The target was cytokinin riboside 5'-monophosphate phosphoribohydrolase from a Bdellovibrionales bacterium, possibly a single domain of it: MSASVCVFCSASDHVSPFFFSEIEILGRLLAEAGLEVWYGGASVGLMGRLADSVIEHGGVVKGIMPRAFEDKEIIHQGLAELIHVDTLVERKEMMMAKADAFLAFPGGVGTLDELMEVMAHRQLGLTQKPLIVMNILDFWRGFLDSLVEMQQQRMISMGLDDLFDVVEQPQEALTLLHKYGLVGSSPG

The starting design was a 94-residue minibinder: SEELEFDIDFLKKYMKHLMELFKKYPDAIGVFEKIVKNALNGDDDDEEQDEEDDQDIDDFFDDNPEIDEQDQWLLKKLIQNYRRTLKRVKRRLQ

A model of the two together, with the target as the first chain:
């Protein structure tokens, strides 16, 4: 069975073209690596661009969509699977159950909510699945600095390197997924 | 080397997006060219020069407030990443 990743990203159409270019690269690399991709299920914004890129490069993309958001996020029509949920809590629970690893692409509050859910589970030992923060163009600088301050004040009891990985490019995320054994040798 | 090839690809990526911003804001080319010149002529670890160059970017935005905040952020980040990658390429070629 193919390993899977969940990508947390924005549904906004108003982000800079640079981030659209970067998520296209990520989608291509995930598809080429044979990883199944879970995401929010939207056809707009970075979410839509990710899904389109995965599909264009022969990959499999699957969505998890809260019913209350279907009008705003507009369900992508090319998904191999779509799971409907009733709440954001259920969406996060399903994302964490379905994926073998998590990638937090630059995004807004919803992306941060999803990334912090996984981080909290890792801190509590409820999951060992990798969490990779994609700090493209140092987008997450303010967030990461806040975590450092929390650690310095001993509000976080373990090293940040033990809670998540940080990368600066989509290619580096793939390198880590290889190192975690999620992109393994296939009989071929 | 493979690492050099990655860095060259990163420089190309940053320049592609910088060129789109320069089409919108041609006066930004001057501050970028100064920073590239400083990066090529200076030491890799000249943090004082980098801080001065970053201030020059901020001063440019202060003088050009019509540039929206999204483009200001992107322009600054692309210049900073280009400088960092350029210094790394320079070091690898020495």

The site spanned the target's helix carrying Phe18, Phe19 and Glu22, and its loops around His14, Leu137 and Gln169. The binder met it with helix 1, from Phe10 to His17, and helix 4, from Gln70 to Arg84. Every structure and binding verdict here came from computation, with nothing measured. Each step was compared with the parent, the best design up to that point.

## Step 1: Position 13

K13R came out level with the parent in the prediction. Like lysine, arginine in helix 1 formed a salt bridge with the target's Glu22 and a hydrogen bond with Gln169, though its packing shifted from Phe18 and Glu22 to Ile25. Either long, positive side chain seemed to serve, and the lysine stayed.

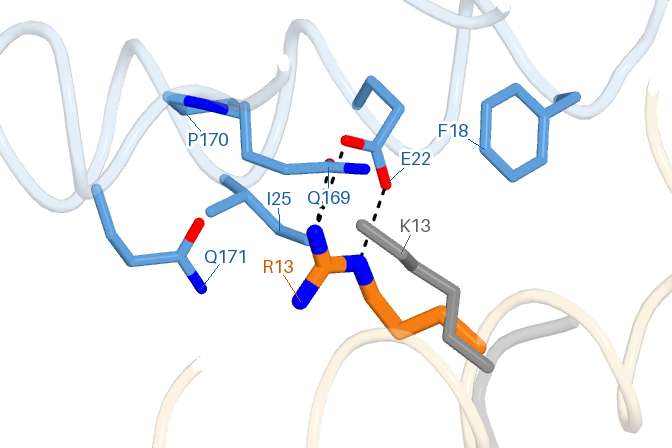
K13R near the target's Phe18, Glu22, Ile25 and Gln169, with the old side chain gray, the new one orange and target residues blue. The close-ups each come from a single predicted structure, whose polar contacts are dashed; the text follows the consensus of the predictions, so the two can differ.

## Step 2: Position 17

With H17N, the design came out behind in the prediction. Asparagine still touched the target's Phe18, but the binder's Lys13 and Tyr14 lost their hydrogen bonds to Gln169. A small amide may have been a poorer partner for Phe18 than a ring.

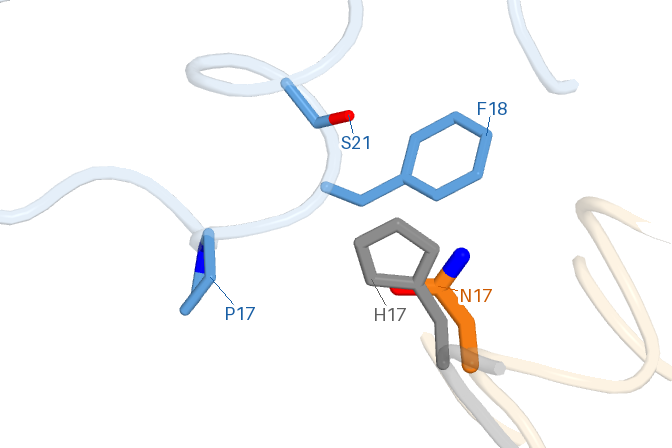
H17N beside the target's Pro17, Phe18 and Ser21.

## Step 3: Positions 78 and 84

L78M/R84Q, both in helix 4, fell behind in the prediction. Methionine kept the leucine's contacts with the target's Phe18 and Leu137, while glutamine gave up the salt bridge to Glu168. That loss was a plausible cause, but neither substitution was tested alone.

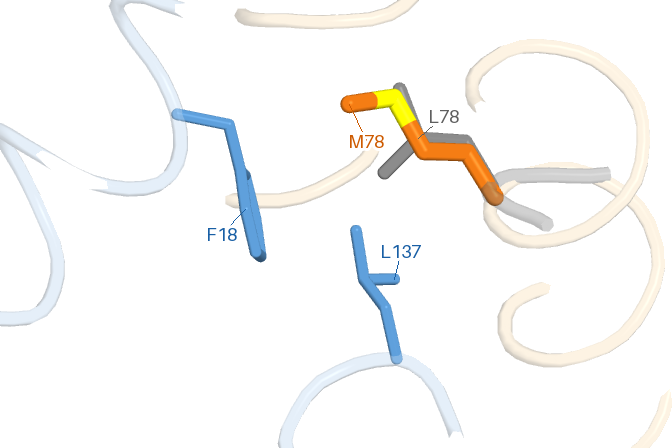
L78M with the target's Phe18 and Leu137.

## Step 4: Positions 74 and 78

The prediction put L74E/L78F far behind. The binder's Leu74 had rested on the target's Phe18, whereas glutamate hydrogen-bonded to Ser16. Phe78 still reached Phe18 and Leu137, but the binder's Gln70 lost its hold on the target's His14 backbone. A charge beside this hydrophobic patch, extra bulk within it, or both may have disturbed the fit.

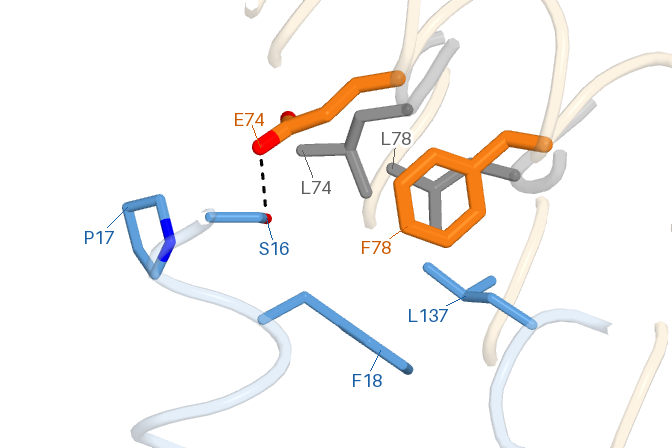
L74E/L78F among the target's Ser16, Pro17, Phe18 and Leu137.

## Step 5: Positions 10 and 13

F10E/K13R drew level in the prediction, leaving the parent in place. Glutamate kept the phenylalanine's packing against the target's Gln169 and added a hydrogen bond to it, while the binder's Tyr14 lost its own. Arg13 retained the salt bridge to the target's Glu22. The polar contacts may simply have been traded.

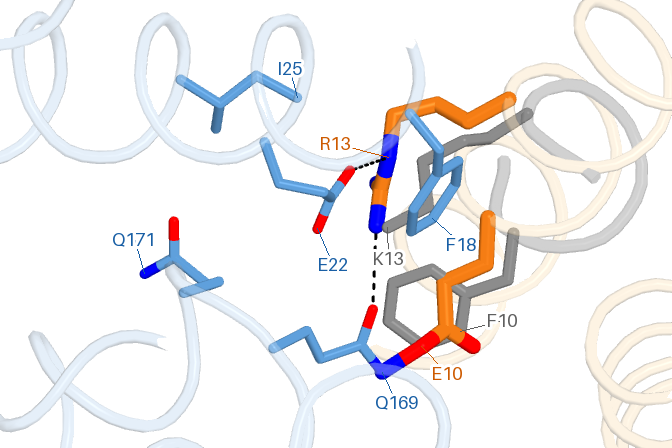
F10E/K13R facing the target's Glu22, Ile25 and Gln169.

## Step 6: Position 17

For H17F, the prediction was a tie. Phenylalanine covered the target's Pro17 and Ser21 as well as the Phe18 that histidine had touched, while the binder's Lys13 stopped packing against Glu22. The broader coverage brought no net gain, and the substitution was set aside.

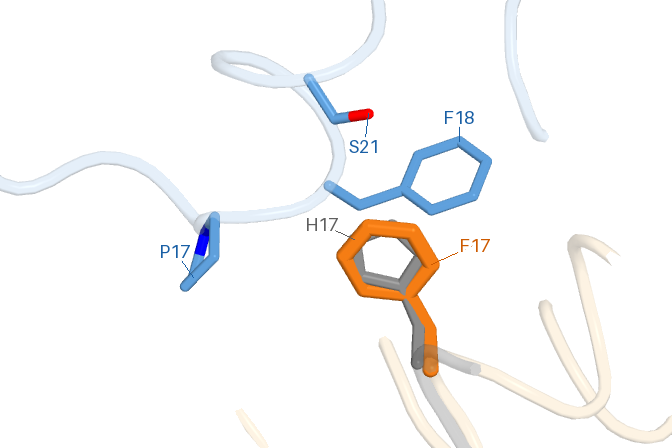
H17F against the target's Pro17, Phe18 and Ser21.

## Step 7: Position 14

Y14H came out behind in the prediction. The shorter ring in helix 1 still met the target's Phe18 but made no hydrogen bond to Gln169. The binder's Leu74 also slipped off Phe18, and Leu78 off Leu137, suggesting that tyrosine helped organize the surrounding packing.

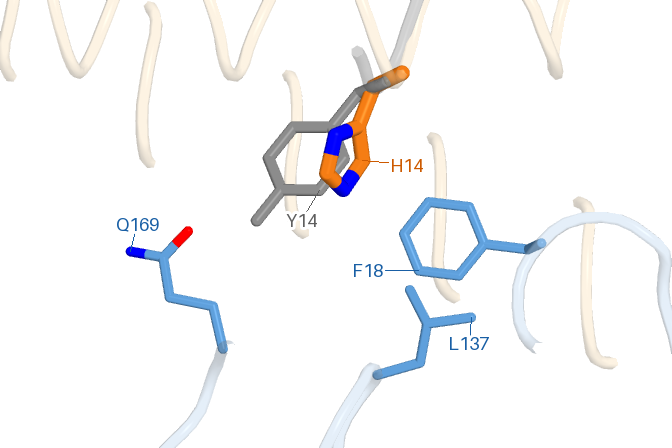
Y14H near the target's Phe18, Leu137 and Gln169.

## Step 8: Position 14

Y14W left the design behind the parent in the prediction. Tryptophan lay against the target's Phe18 and Leu137 but lacked the hydrogen bond to Gln169. Since that bond had vanished without penalty in step 5, tyrosine's advantage over both smaller and larger rings probably involved its shape too.

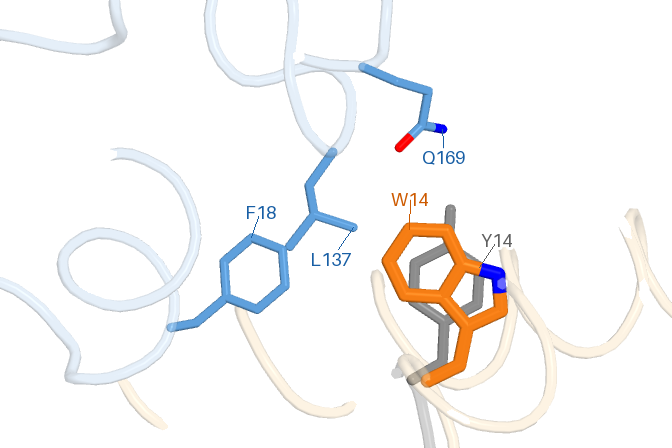
Y14W near the target's Phe18, Leu137 and Gln169.

## Step 9: Positions 44 and 52

D44P/E52K made no real difference in the prediction and was dropped. The binder's position 44 sat in a loop and position 52 in helix 3, and neither had a lasting contact with the target before or after.

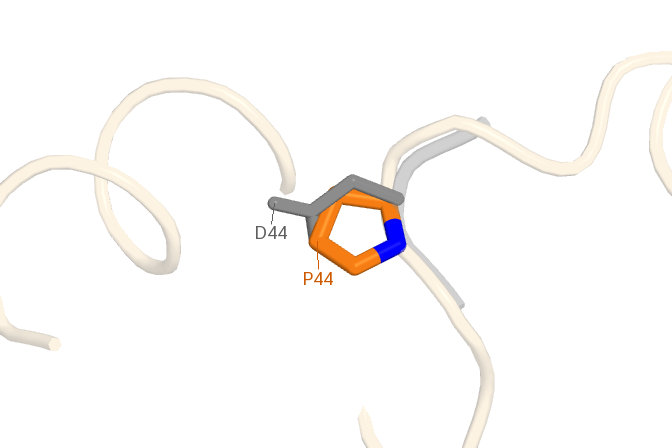
D44P, with no target residue close enough to draw.

## Step 10: Positions 14 and 77

Y14T/K77L came out far behind in the prediction. Tyr14 had engaged the target's Phe18 and Gln169, while Lys77 in helix 4 had lain along Leu137 and paired with Asp138, despite the positive Arg141 nearby. The variant could not be placed reliably on the target, so its contacts were unknown. Weakening both helices at once may have been too much.

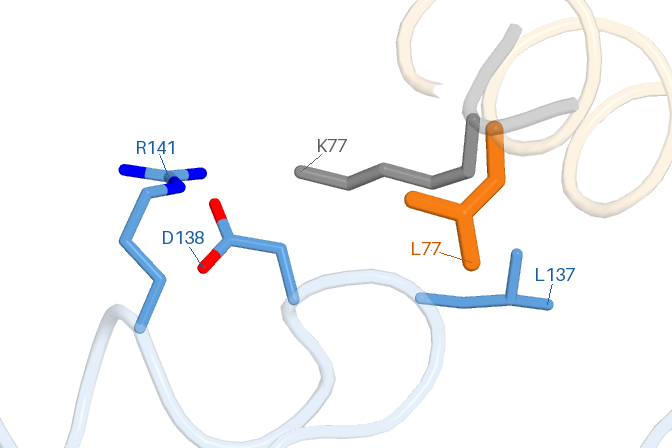
K77L with the target's Leu137, Asp138 and Arg141.

## Step 11: Position 10

F10Y came out ahead in the prediction and became the parent. The ring still packed against the target's Gln169, but now also met Glu22 and hydrogen-bonded to it. The binder's Lys13 switched its hydrogen bond from Gln169 to the target's Ser21, and Tyr14 let go of Gln169. The added hydroxyl probably helped by giving the acidic Glu22 a donor without sacrificing the ring.

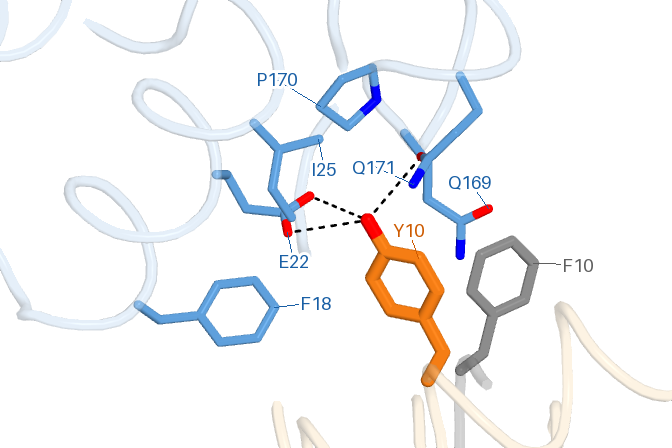
F10Y near the target's Phe18, Glu22, Gln169 and Gln171.

## Step 12: Positions 9 and 17

The prediction placed D9F/H17F ahead, and both substitutions were carried forward. In helix 1, Asp9 had made no lasting contact, whereas Phe9 found the target's hydrophobic Ile25. Phe17 added the target's Ser21 to the Pro17 and Phe18 that histidine touched in this parent. The earlier tie for H17F pointed toward Phe9, but that test used a different parent, so the credit remained uncertain.

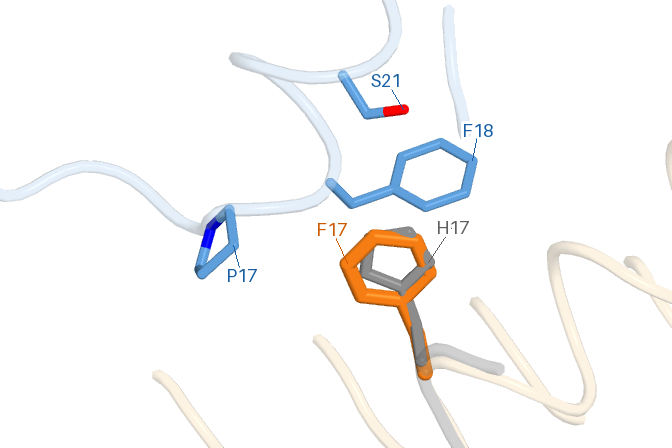
H17F alongside the target's Pro17, Phe18 and Ser21.

## Step 13: Position 15

M15A was even with the parent in the prediction and was not kept. Although it lay in helix 1 next to Tyr14, neither methionine nor alanine engaged the target, which probably explained the indifference.

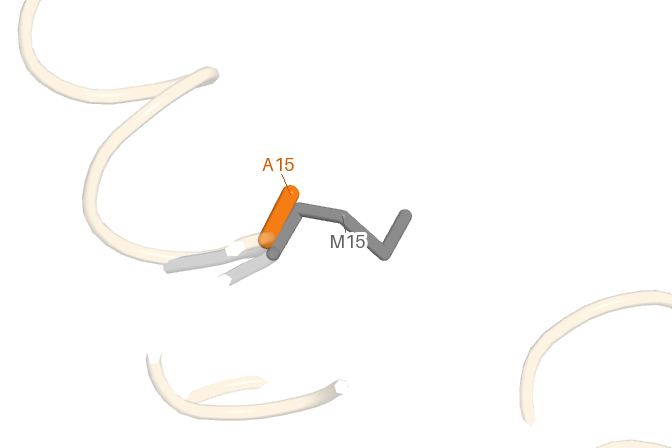
M15A, with no target residue within drawing range.

## Step 14: Positions 6 and 81

With F6L/N81S, the design moved ahead in the prediction and became the new parent. Leucine in helix 1 packed against the target's Gln171, as phenylalanine had. Serine in helix 4 only grazed the target's Leu137, where asparagine had rested. These contacts did not explain the gain or show which substitution produced it.

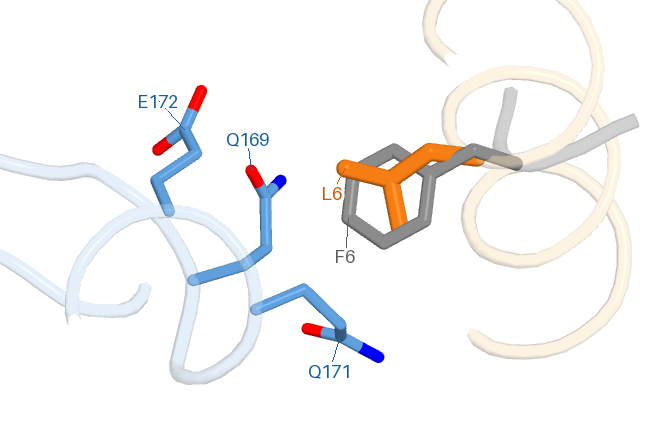
F6L beside the target's Gln169, Gln171 and Glu172.

## Step 15: Positions 13 and 17

K13T/F17S came out behind in the prediction. Threonine stayed against the target's Phe18 but lost the lysine's salt bridge to Glu22 and hydrogen bond to Ser21. Serine left the target's Pro17 and Ser21 and scarcely reached Phe18. Either loss could have mattered, as both side chains seemed too short to cover this helix.

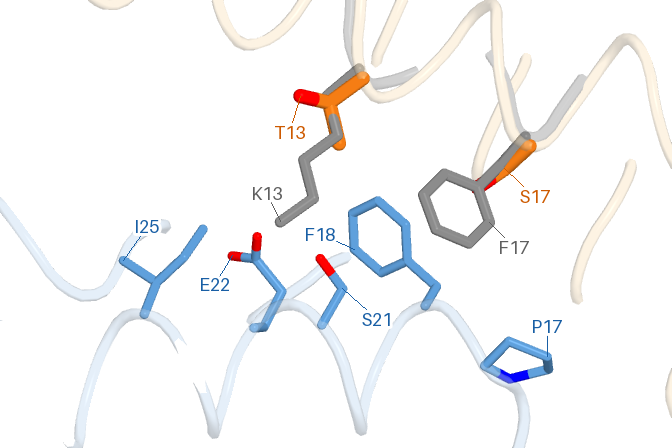
K13T/F17S opposite the target's Pro17, Phe18, Ser21 and Glu22.

## Step 16: Positions 10 and 74

In the prediction, Y10E/L74M trailed the parent. Tyr10 had by now been hydrogen-bonding to the target's Glu22 and Gln171, while glutamate merely touched Gln169. Methionine extended position 74's contact from the target's Ser16 to Phe18 and Leu137. Glutamate had been tolerated in place of phenylalanine, so losing tyrosine's polar contacts was a plausible cost, though the substitutions were not separated.

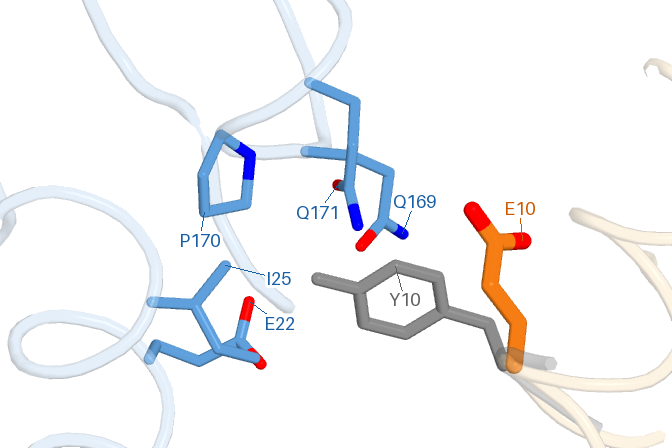
Y10E near the target's Glu22, Gln169 and Gln171.

## Step 17: Positions 10 and 70

Y10R/Q70N ended far behind in the prediction. Arginine formed salt bridges with the target's Glu168 and Glu172 but abandoned Glu22 and Gln171. At position 70, the shorter asparagine lost glutamine's hydrogen bond to the target's His14 backbone. Whichever loss mattered more, the new charge pairs did not compensate.

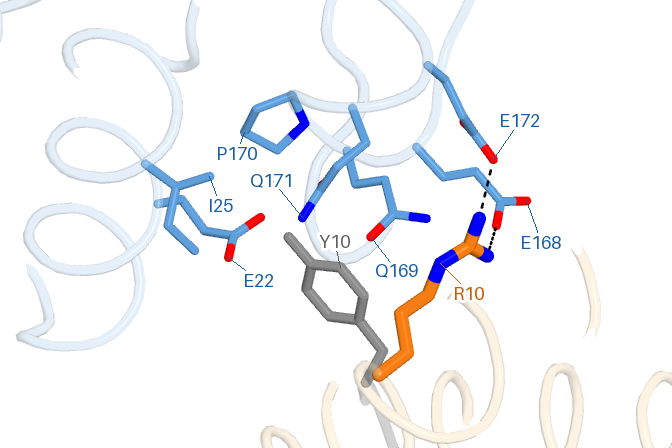
Y10R among the target's Glu22, Glu168, Gln169, Gln171 and Glu172.

## Step 18: Positions 73 and 77

W73E/K77L came out behind in the prediction. Trp73 in helix 4 had covered the target's Phe19, Leu137 and Phe139, and glutamate held none of them. Leu77 lost the salt bridge to the target's Asp138 and only brushed Leu137, which the binder's Leu78 also left. Both the uncovered hydrophobic surface and the missing charge pair may have contributed.

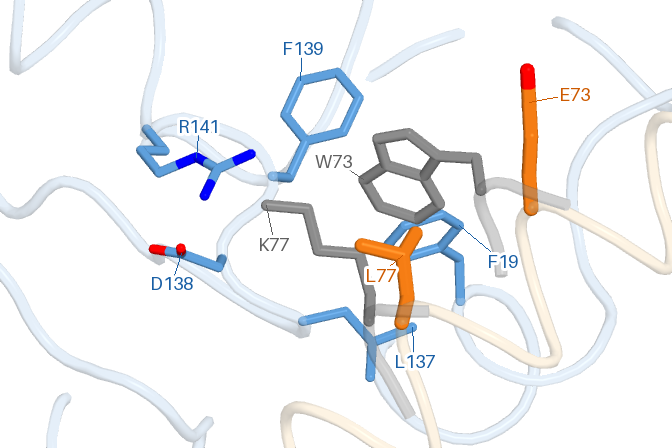
W73E/K77L facing the target's Phe19, Leu137, Asp138 and Phe139.

## What the target favored

The best design came from step 14 and carried F6L/D9F/F10Y/H17F/N81S. It came out far ahead of the start in the prediction, with a confidently modelled interface.

Its sequence was: SEELELDIFYLKKYMKFLMELFKKYPDAIGVFEKIVKNALNGDDDDEEQDEEDDQDIDDFFDDNPEIDEQDQWLLKKLIQSYRRTLKRVKRRLQ

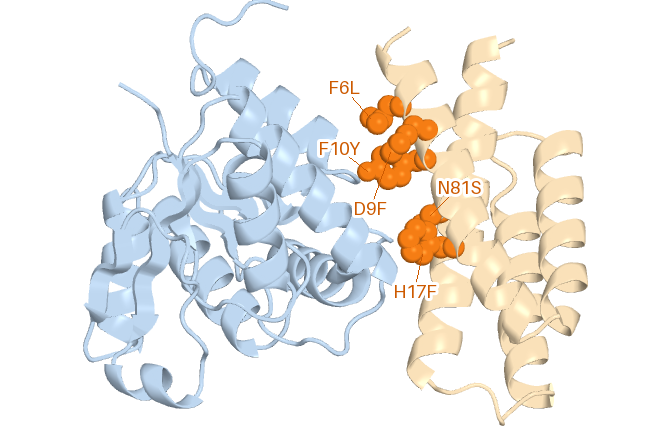
The final complex, with the target pale blue, the binder pale orange and side chains that differ from the start as orange spheres.

The predictions favored hydrophobic cover for the target's Phe18 and Leu137, supplied by the binder's Tyr14 and Leu78, with Trp73 extending to Phe19 and Phe139. Tyrosine was preferred at position 14 over both smaller and larger rings. Position 17 suited a ring beside the target's Pro17 and Phe18, and the binder's Phe9 and Leu6 continued the packing to Ile25 and Gln171.

Around that patch, the predictions favored polar groups with enough reach. Tyrosine at position 10 and a long, positive side chain at 13 served the target's Glu22. The binder's Gln70 held the target's His14 backbone, Lys77 paired with Asp138, and Arg84 and Arg88 with Glu168, although support for the helix 4 positions came only from contacts and paired substitutions.

The predictions argued against replacing Tyr10 or Tyr14, putting small polar residues at 17, or stripping the positive charges that faced the target's acids. Pairs that put glutamate at 73 or 74, beside the hydrophobic patch, also fared poorly, and substitutions away from the interface brought no predicted gain.